Q: What is the target, and where is the site?

A: It is VapC, a bacterial ribonuclease. The site spans strands, neighboring loops and parts of helices, mixing exposed valines with charged side chains. The binder is a 114-residue nanobody. Every structure and outcome here is a computed prediction, not an experimental measurement.

Q: The target sequence is: METSTTSDTVLGFDTGFFQRLYARDAQATTAWDDVRAERAVGAISCITLFELERLGLRGGVLPRDVAEGLVRSLPVTCRVVWLGADDGADRLHRAVRLAHGNGLAMADAIILTSLLDAGATTVYTTDSDFERYDGPVHVVQL

The starting nanobody is: QVQLVESGGGLVQAEGSLRLSCLVSGDISSSYLLGWYRQAPGKQREFVARINEFGGTEYADSVRGRFTISKDNSKKTLYLQMGSLQPEDTAVYYCRLFDRRIYWGQGTQVTVSS

The predicted pose of the binder on its target:
């Protein structure tokens, strides 16, 4: 059953995943345990860092100190996909096409495009809009 | 094509030090995660340390305070400074790059004698 830590399986996470993880959702906890055990590699969009920090500042379900801790730790625990110089303009063009073709809001399209670019084969999300995407990635709605 | 080549391994006595290097060649993204992993005989490969493009670092609990990860962007080289080495640190040490894809080096052996 246990695979080598050489597994290159990439799991993608949106902002809602971390809220469910904080709430101890069973599926979220299992996915995150796989990342911590190096059975999988986590990937996020830089937009998720922005959204997590905003959620902490709003003072909802995700406490500020938890959000701040995630923003500090995630850029090293996970691969972060930035909108940087390499192919950032092309990434945005592809995100626009994905948004238009699937009826996704801008932030969701950038997130999904970023996770696909990181090679995610499974995406964990709380956003039912991601179920509209019919491409070659497994969407797990939490 | 990206290649990772580790060096600096060897035999060292307990409480000794070693510095591992990983030369990264090829066209890599400006957005990445670099790290060191190790595999002892009969065990699964485990995380040791990682560093992102901005210099942020993370360490496994077992090496925190003893090992230091760093990089030199001009030399395209990742380092692992290993201090206070113990026999339990004996393993093949691998360099890993995650940019657009995940790449692994072939490993360098570290053996710590009692």
């Amino acid at each position: 059953m246990e695979t080598s830590t050489t597994s290159d399986t990439v799991l993608g996470f949106d902002t809602g995943f971390f809220q469910r993880l904080y709430a101890r959702d069973a599926q979220a906890t299992t996915a995150w345990d796989d990342v911590r055990a190096e059975r999988a590699v986590g990937a996020i969009s830089c937009i998720t860092l922005f959204e997590l920090e905003r959620l902490g500042l709003r003072g909802g379900v995700l406490p500020r100190d938890v959000a701040e801790g995630l923003v500090r730790s995630l850029p090293v625990t996970c691969r972060v996909v930035w909108l940087g110089a390499d192919d950032g303009a092309d990434r945005l063009h592809r995100a626009v096409r994905l948004a238009h073709g699937n009826g996704l809001a801008m932030a969701d399209a950038i997130i999904l495009t970023s996770l696909l670019d990181a090679g995610a084969t499974t995406v964990y999300t709380t956003d039912s809009d991601f179920e509209r995407y019919d491409g070659p990635v497994h969407v797990v709605q939490l | 094509q990206v290649q990772l080549v580790e060096s600096g391994g060897g035999l060292v006595q307990a409480e000794g030090s070693l510095r591992l290097s990983c030369l990264v060649s090829g066209d890599i993204s400006s957005s990445y995660l670099l790290g060191w992993y190790r595999q002892a005989p009969g065990k699964q490969r485990e995380f040791v340390a990682r560093i992102n493009e901005f210099g942020g670092t993370e360490y496994a609990d077992s090496v925190r305070g003893r090992f230091t990860i760093s990089k030199d962007n001009s030399k395209k080289t990742l380092y692992l400074q290993m201090g206070s080495l113990q026999p339990e640190d004996t393993a093949v040490y691998y360099c890993r790059l995650f940019d657009r894809r995940i790449y692994w080096g072939q490993g360098t052996q570290v053996t710590v004698s009692s």

How do they meet?

A: Numbering runs sequentially along each chain, without an antibody scheme. CDR1 serines hydrogen-bond to target R79, V80 and D86. CDR2 lies along target P75 to T77 and reaches W82, while CDR3 covers target D8, V10, V41 and R79. The framework contacts target T5, T6, D8 and E38.

Q: Each round modifies the nanobody and compares it with the reference, the best design so far. What does S31→P with R50→Y do?

A: It ranks far worse. In the reference, S31 in CDR1 hydrogen-bonds to target R79 and V80, and R50 in CDR2 forms a salt bridge with target E38. Proline lacks a hydroxyl and backbone NH, and tyrosine lacks the charge. Either loss could matter, but the variant has no reliable placement to inspect.

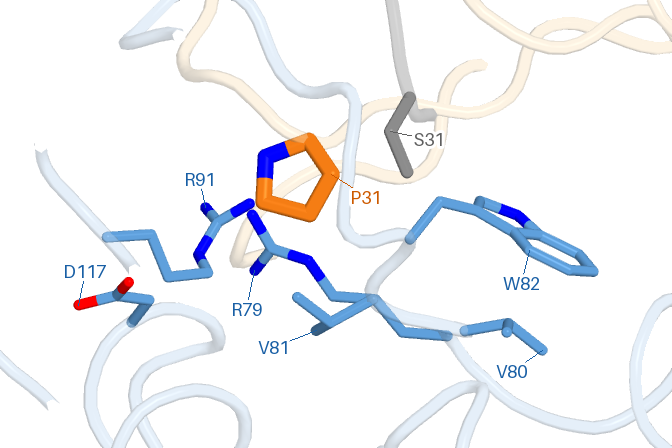
S31→P near target R79, V80 and W82, with the old side chain gray, the new one orange and target residues blue. Throughout, dashed lines are the polar contacts of just the one model drawn; only those that persist from model to model count as bonds in the text.

Q: And F98→Y with I102→D?

A: The pair is predicted to be strongly deleterious. In CDR3, F98 rests against target V10, V41 and R79, and I102 against target D8 and V41. The new arrangement is uncertain, but a hydroxyl may suit the valines poorly, and aspartate could repel D8.

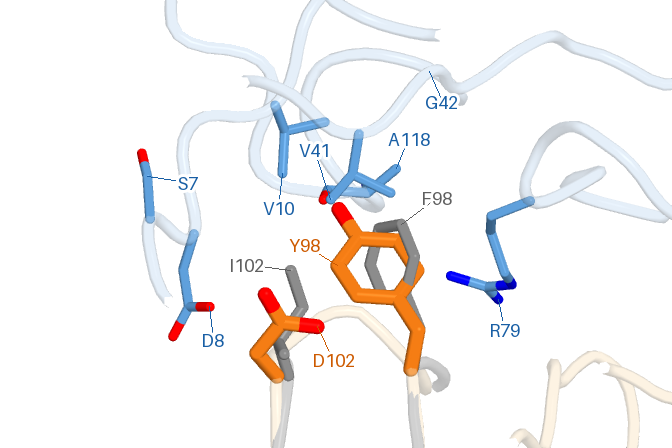
F98→Y and I102→D, overlaid on the reference pose, near target D8, V10 and V41.

Q: What about F54→A with R101→G?

A: This ranks better and becomes the reference. F54 in CDR2 lay against target W82, whereas alanine makes no lasting contact. Position 101 in CDR3 has no stable partner before or after. The contacts do not explain the gain, though the aromatic packing seems dispensable.

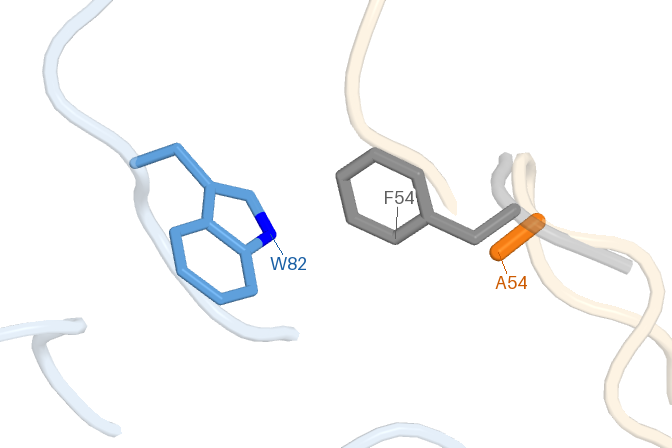
F54→A beside target W82.

Q: With those carried forward, how do Y32→R and E58→W fare?

A: They rank far worse. Y32 in CDR1 only grazes target R79, while E58 in CDR2 lies on target V76 and hydrogen-bonds to T77. Arginine might repel R79, and tryptophan might be too bulky, but no trustworthy complex emerges to show either.

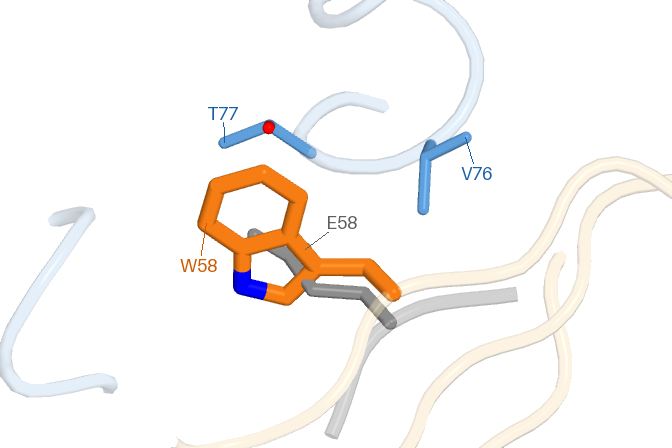
E58→W beside target V76 and T77.

Q: What happens with Y32→D and I102→T?

A: The prediction is strongly deleterious, and the binding position is unresolved. Aspartate could in principle complement target R79, but it removes an aromatic ring that may support CDR1. Threonine offers less hydrophobic surface to target V41 than I102 does.

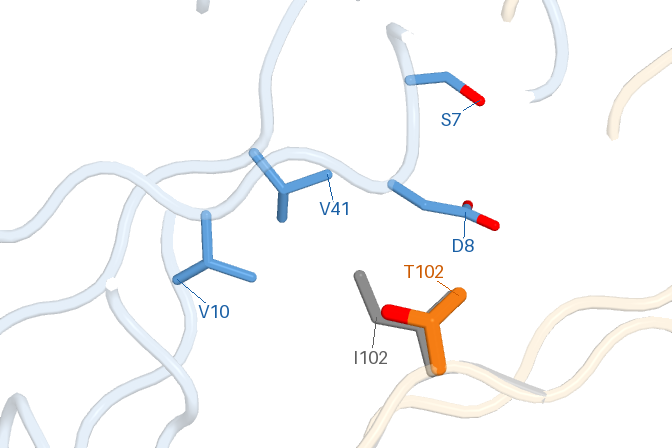
I102→T, overlaid on the reference pose, near target D8, V10 and V41.

Q: How about N52→T with G56→S?

A: These small CDR2 changes rank far worse. N52 hydrogen-bonds to the backbone of target P75, and G56 skims target V76. The shorter threonine may not reach that backbone, although without a dependable model this remains an inference.

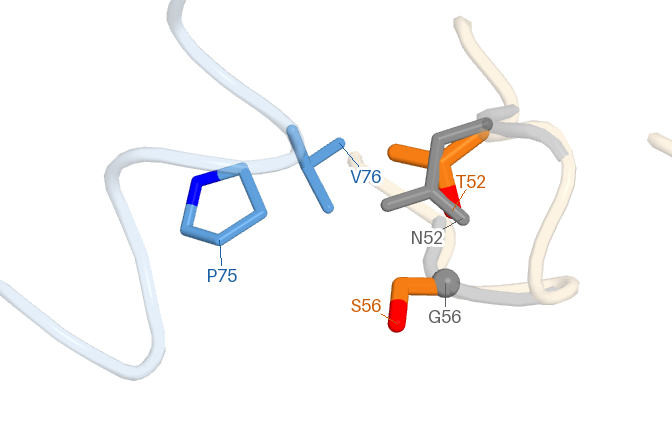
N52→T and G56→S, overlaid on the reference pose, near target P75 and V76.

Q: And S29→H with E53→L?

A: Together they are predicted to be highly deleterious. In this reference, S29 in CDR1 merely brushes target R79, while E53 in CDR2 hydrogen-bonds to target W82. Leucine cannot accept that bond, a plausible cost, though the variant settles into no clear pose.

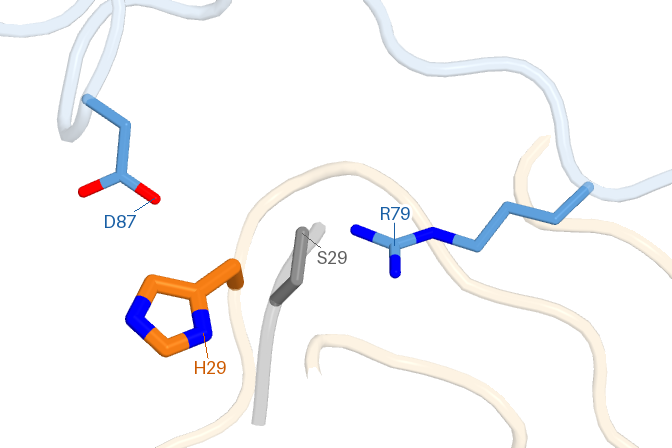
S29→H near target R79 and D87.

Q: What comes of G56→Y with I102→T?

A: It ranks far worse, with no convincing docked structure. Tyrosine adds a large ring where glycine hardly meets target V76, and threonine again replaces the isoleucine against target D8 and V41. Both designs containing I102→T fall sharply, which casts suspicion on it without isolating it.

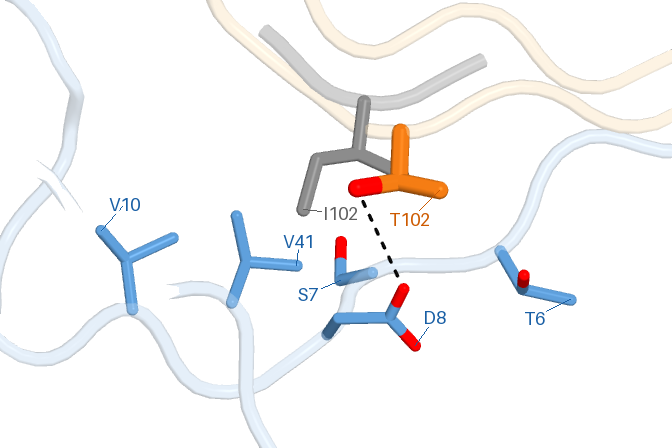
I102→T near target D8, V10 and V41.

Q: What of F98→Y with R100→E?

A: A strongly deleterious result is predicted. R100 in CDR3 sits loosely near target R79, D86, D117 and A118, so glutamate could face repulsion from the aspartates. The hydroxyl at 98 may again disturb packing on target V10 and V41. The placement is too uncertain to distinguish these explanations.

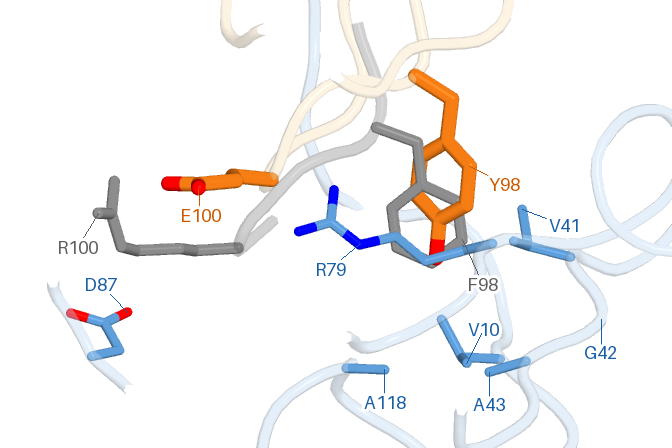
F98→Y and R100→E near target V10, V41, R79 and A118.

Q: How does R96→W with I102→K compare?

A: It ranks far below the reference. R96 in CDR3 only lightly contacts target E38 and V41 here, but tryptophan removes a positive charge near that glutamate. Lysine might pair with target D8, yet would replace the branched hydrocarbon against V41. Neither new side chain can be located reliably.

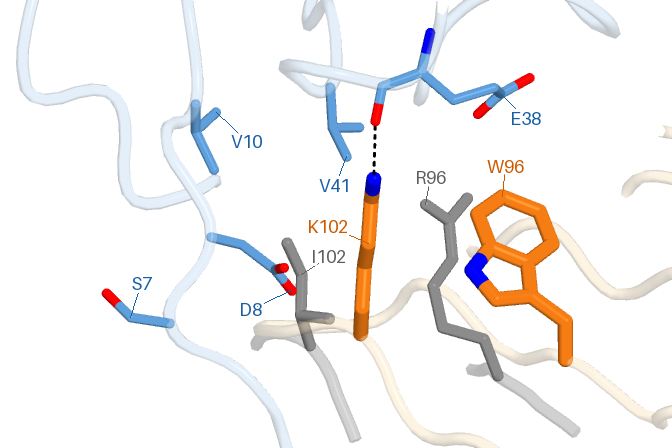
R96→W and I102→K near target D8, E38 and V41.

Q: And L33→M with F98→W?

A: Though both stay hydrophobic, the pair is predicted to be strongly deleterious. L33 in CDR1 nestles against target V76, C78 and R79, while F98 covers target V10, V41 and R79. No well-defined complex results. Shape may matter here, since methionine is unbranched and tryptophan needs more room.

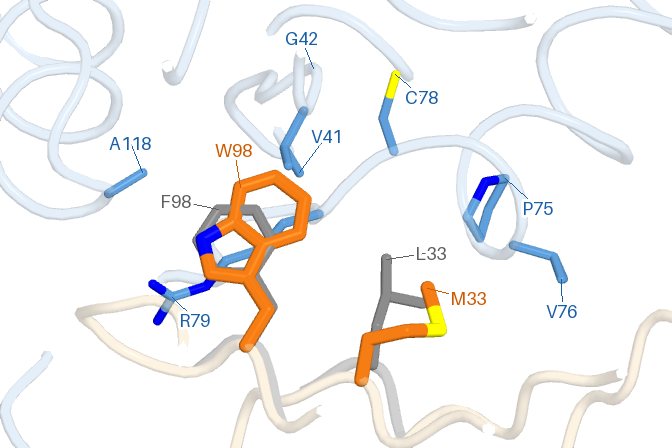
L33→M and F98→W near target V41, V76, C78 and R79.

Q: What do G56→Q and E58→L do?

A: They rank better, giving a new reference. Where glycine scarcely reached target V76, Q56 packs against it and hydrogen-bonds to the backbone of target R72. L58 gives up glutamate's bond to target T77 but stays on V76, a natural partner for leucine. Nanobody R50 also gains a hydrogen bond to the V76 backbone. Fuller coverage of this loop probably helps, though neither substitution can take sole credit.

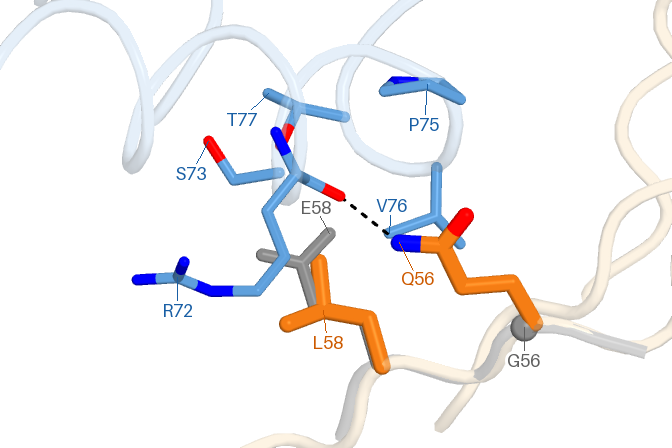
G56→Q and E58→L near target R72, V76 and T77.

Q: On that background, what about R50→A with T57→I?

A: The design ranks far worse and has no credible pose. Alanine can supply neither R50's salt bridge to target E38 nor its bond to the target V76 backbone. T57 in CDR2 is only marginally in contact with V76, so losing arginine is the likelier cause, consistent with the drop for the pair containing R50→Y.

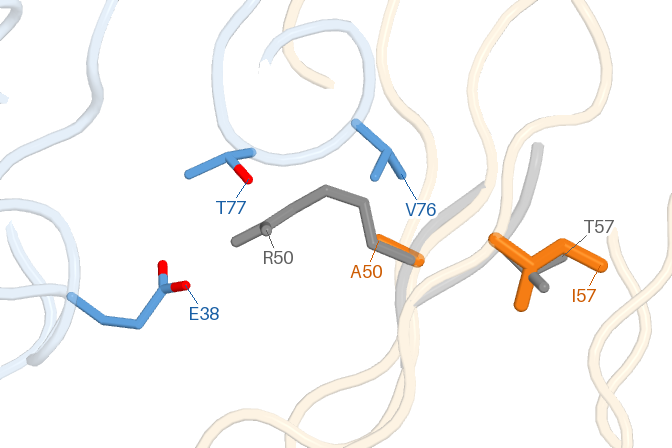
R50→A and T57→I, overlaid on the reference pose, near target E38, V76 and T77.

Q: And E53→I with D99→F?

A: This is predicted to be strongly deleterious. Isoleucine loses E53's hydrogen bond to target W82 and finds no lasting replacement. F99 in CDR3 keeps the backbone bond to target R79, but removes a negative charge near it. Elsewhere, nanobody S30 loses a hydrogen bond to target D86, while nanobody R96 gains a salt bridge with target D8. The losses apparently outweigh that gain.

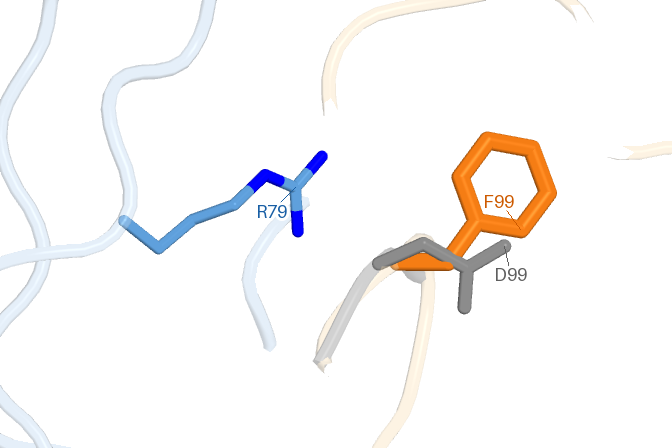
D99→F beside target R79.

Q: What about S29→R with L58→E?

A: The pair is predicted to be neutral, so the reference stays. S29 hydrogen-bonds to target D86 in this reference. Arginine instead forms salt bridges with target D86 and D87, but approaches the like-charged target R91. Restoring E58 recovers the bond to target T77 while keeping contact with V76. Gains and costs may cancel, or both changes may matter little.

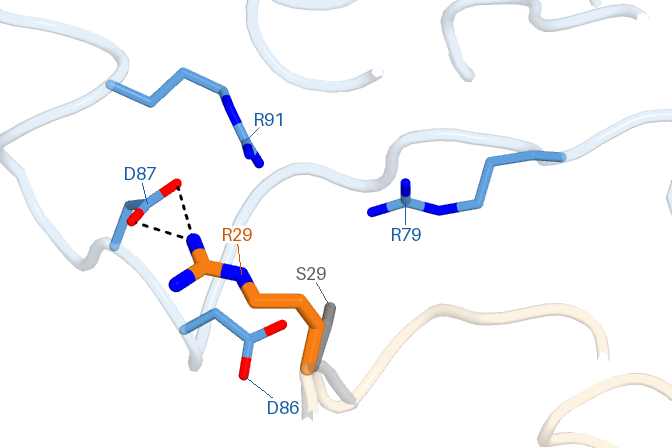
S29→R near target D86, D87 and R91.

Q: Which design is best overall?

A: The one carrying F54→A, R101→G, G56→Q and E58→L. It ranks far better than the start, and its interface is predicted with confidence.

Its sequence is: QVQLVESGGGLVQAEGSLRLSCLVSGDISSSYLLGWYRQAPGKQREFVARINEAGQTLYADSVRGRFTISKDNSKKTLYLQMGSLQPEDTAVYYCRLFDRGIYWGQGTQVTVSS

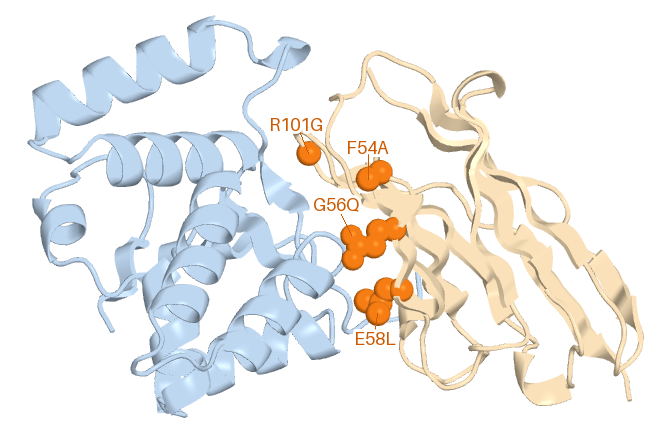
The whole final complex, with the target pale blue, the nanobody pale orange and side chains that differ from the start as orange spheres.

Q: What does this target want from a binder?

A: Every substitution came in a pair, so individual preferences are inferred. The predictions favor closely fitting hydrophobic side chains on the target's valines: nanobody F98 and I102 on V41, and L33 on V76. They also favor Q56 reaching the target R72 backbone, with leucine or possibly glutamate at 58.

Around that packing, they favor nanobody arginines at 50 and 96 facing target E38, and at 100 facing target D86. Hydrogen bonds come from CDR1 serines 29 to 31, from N52 to the target P75 backbone, and from E53 to target W82. Framework Y37, F47 and W104 extend the interface over target E38, T6 and D8. Small residues suffice at nanobody positions 54 and 101.

The predictions argue against removing R50, making 53 hydrophobic, enlarging F98, or putting polar or charged side chains at 102. An added salt bridge alone is no assurance of stronger predicted binding.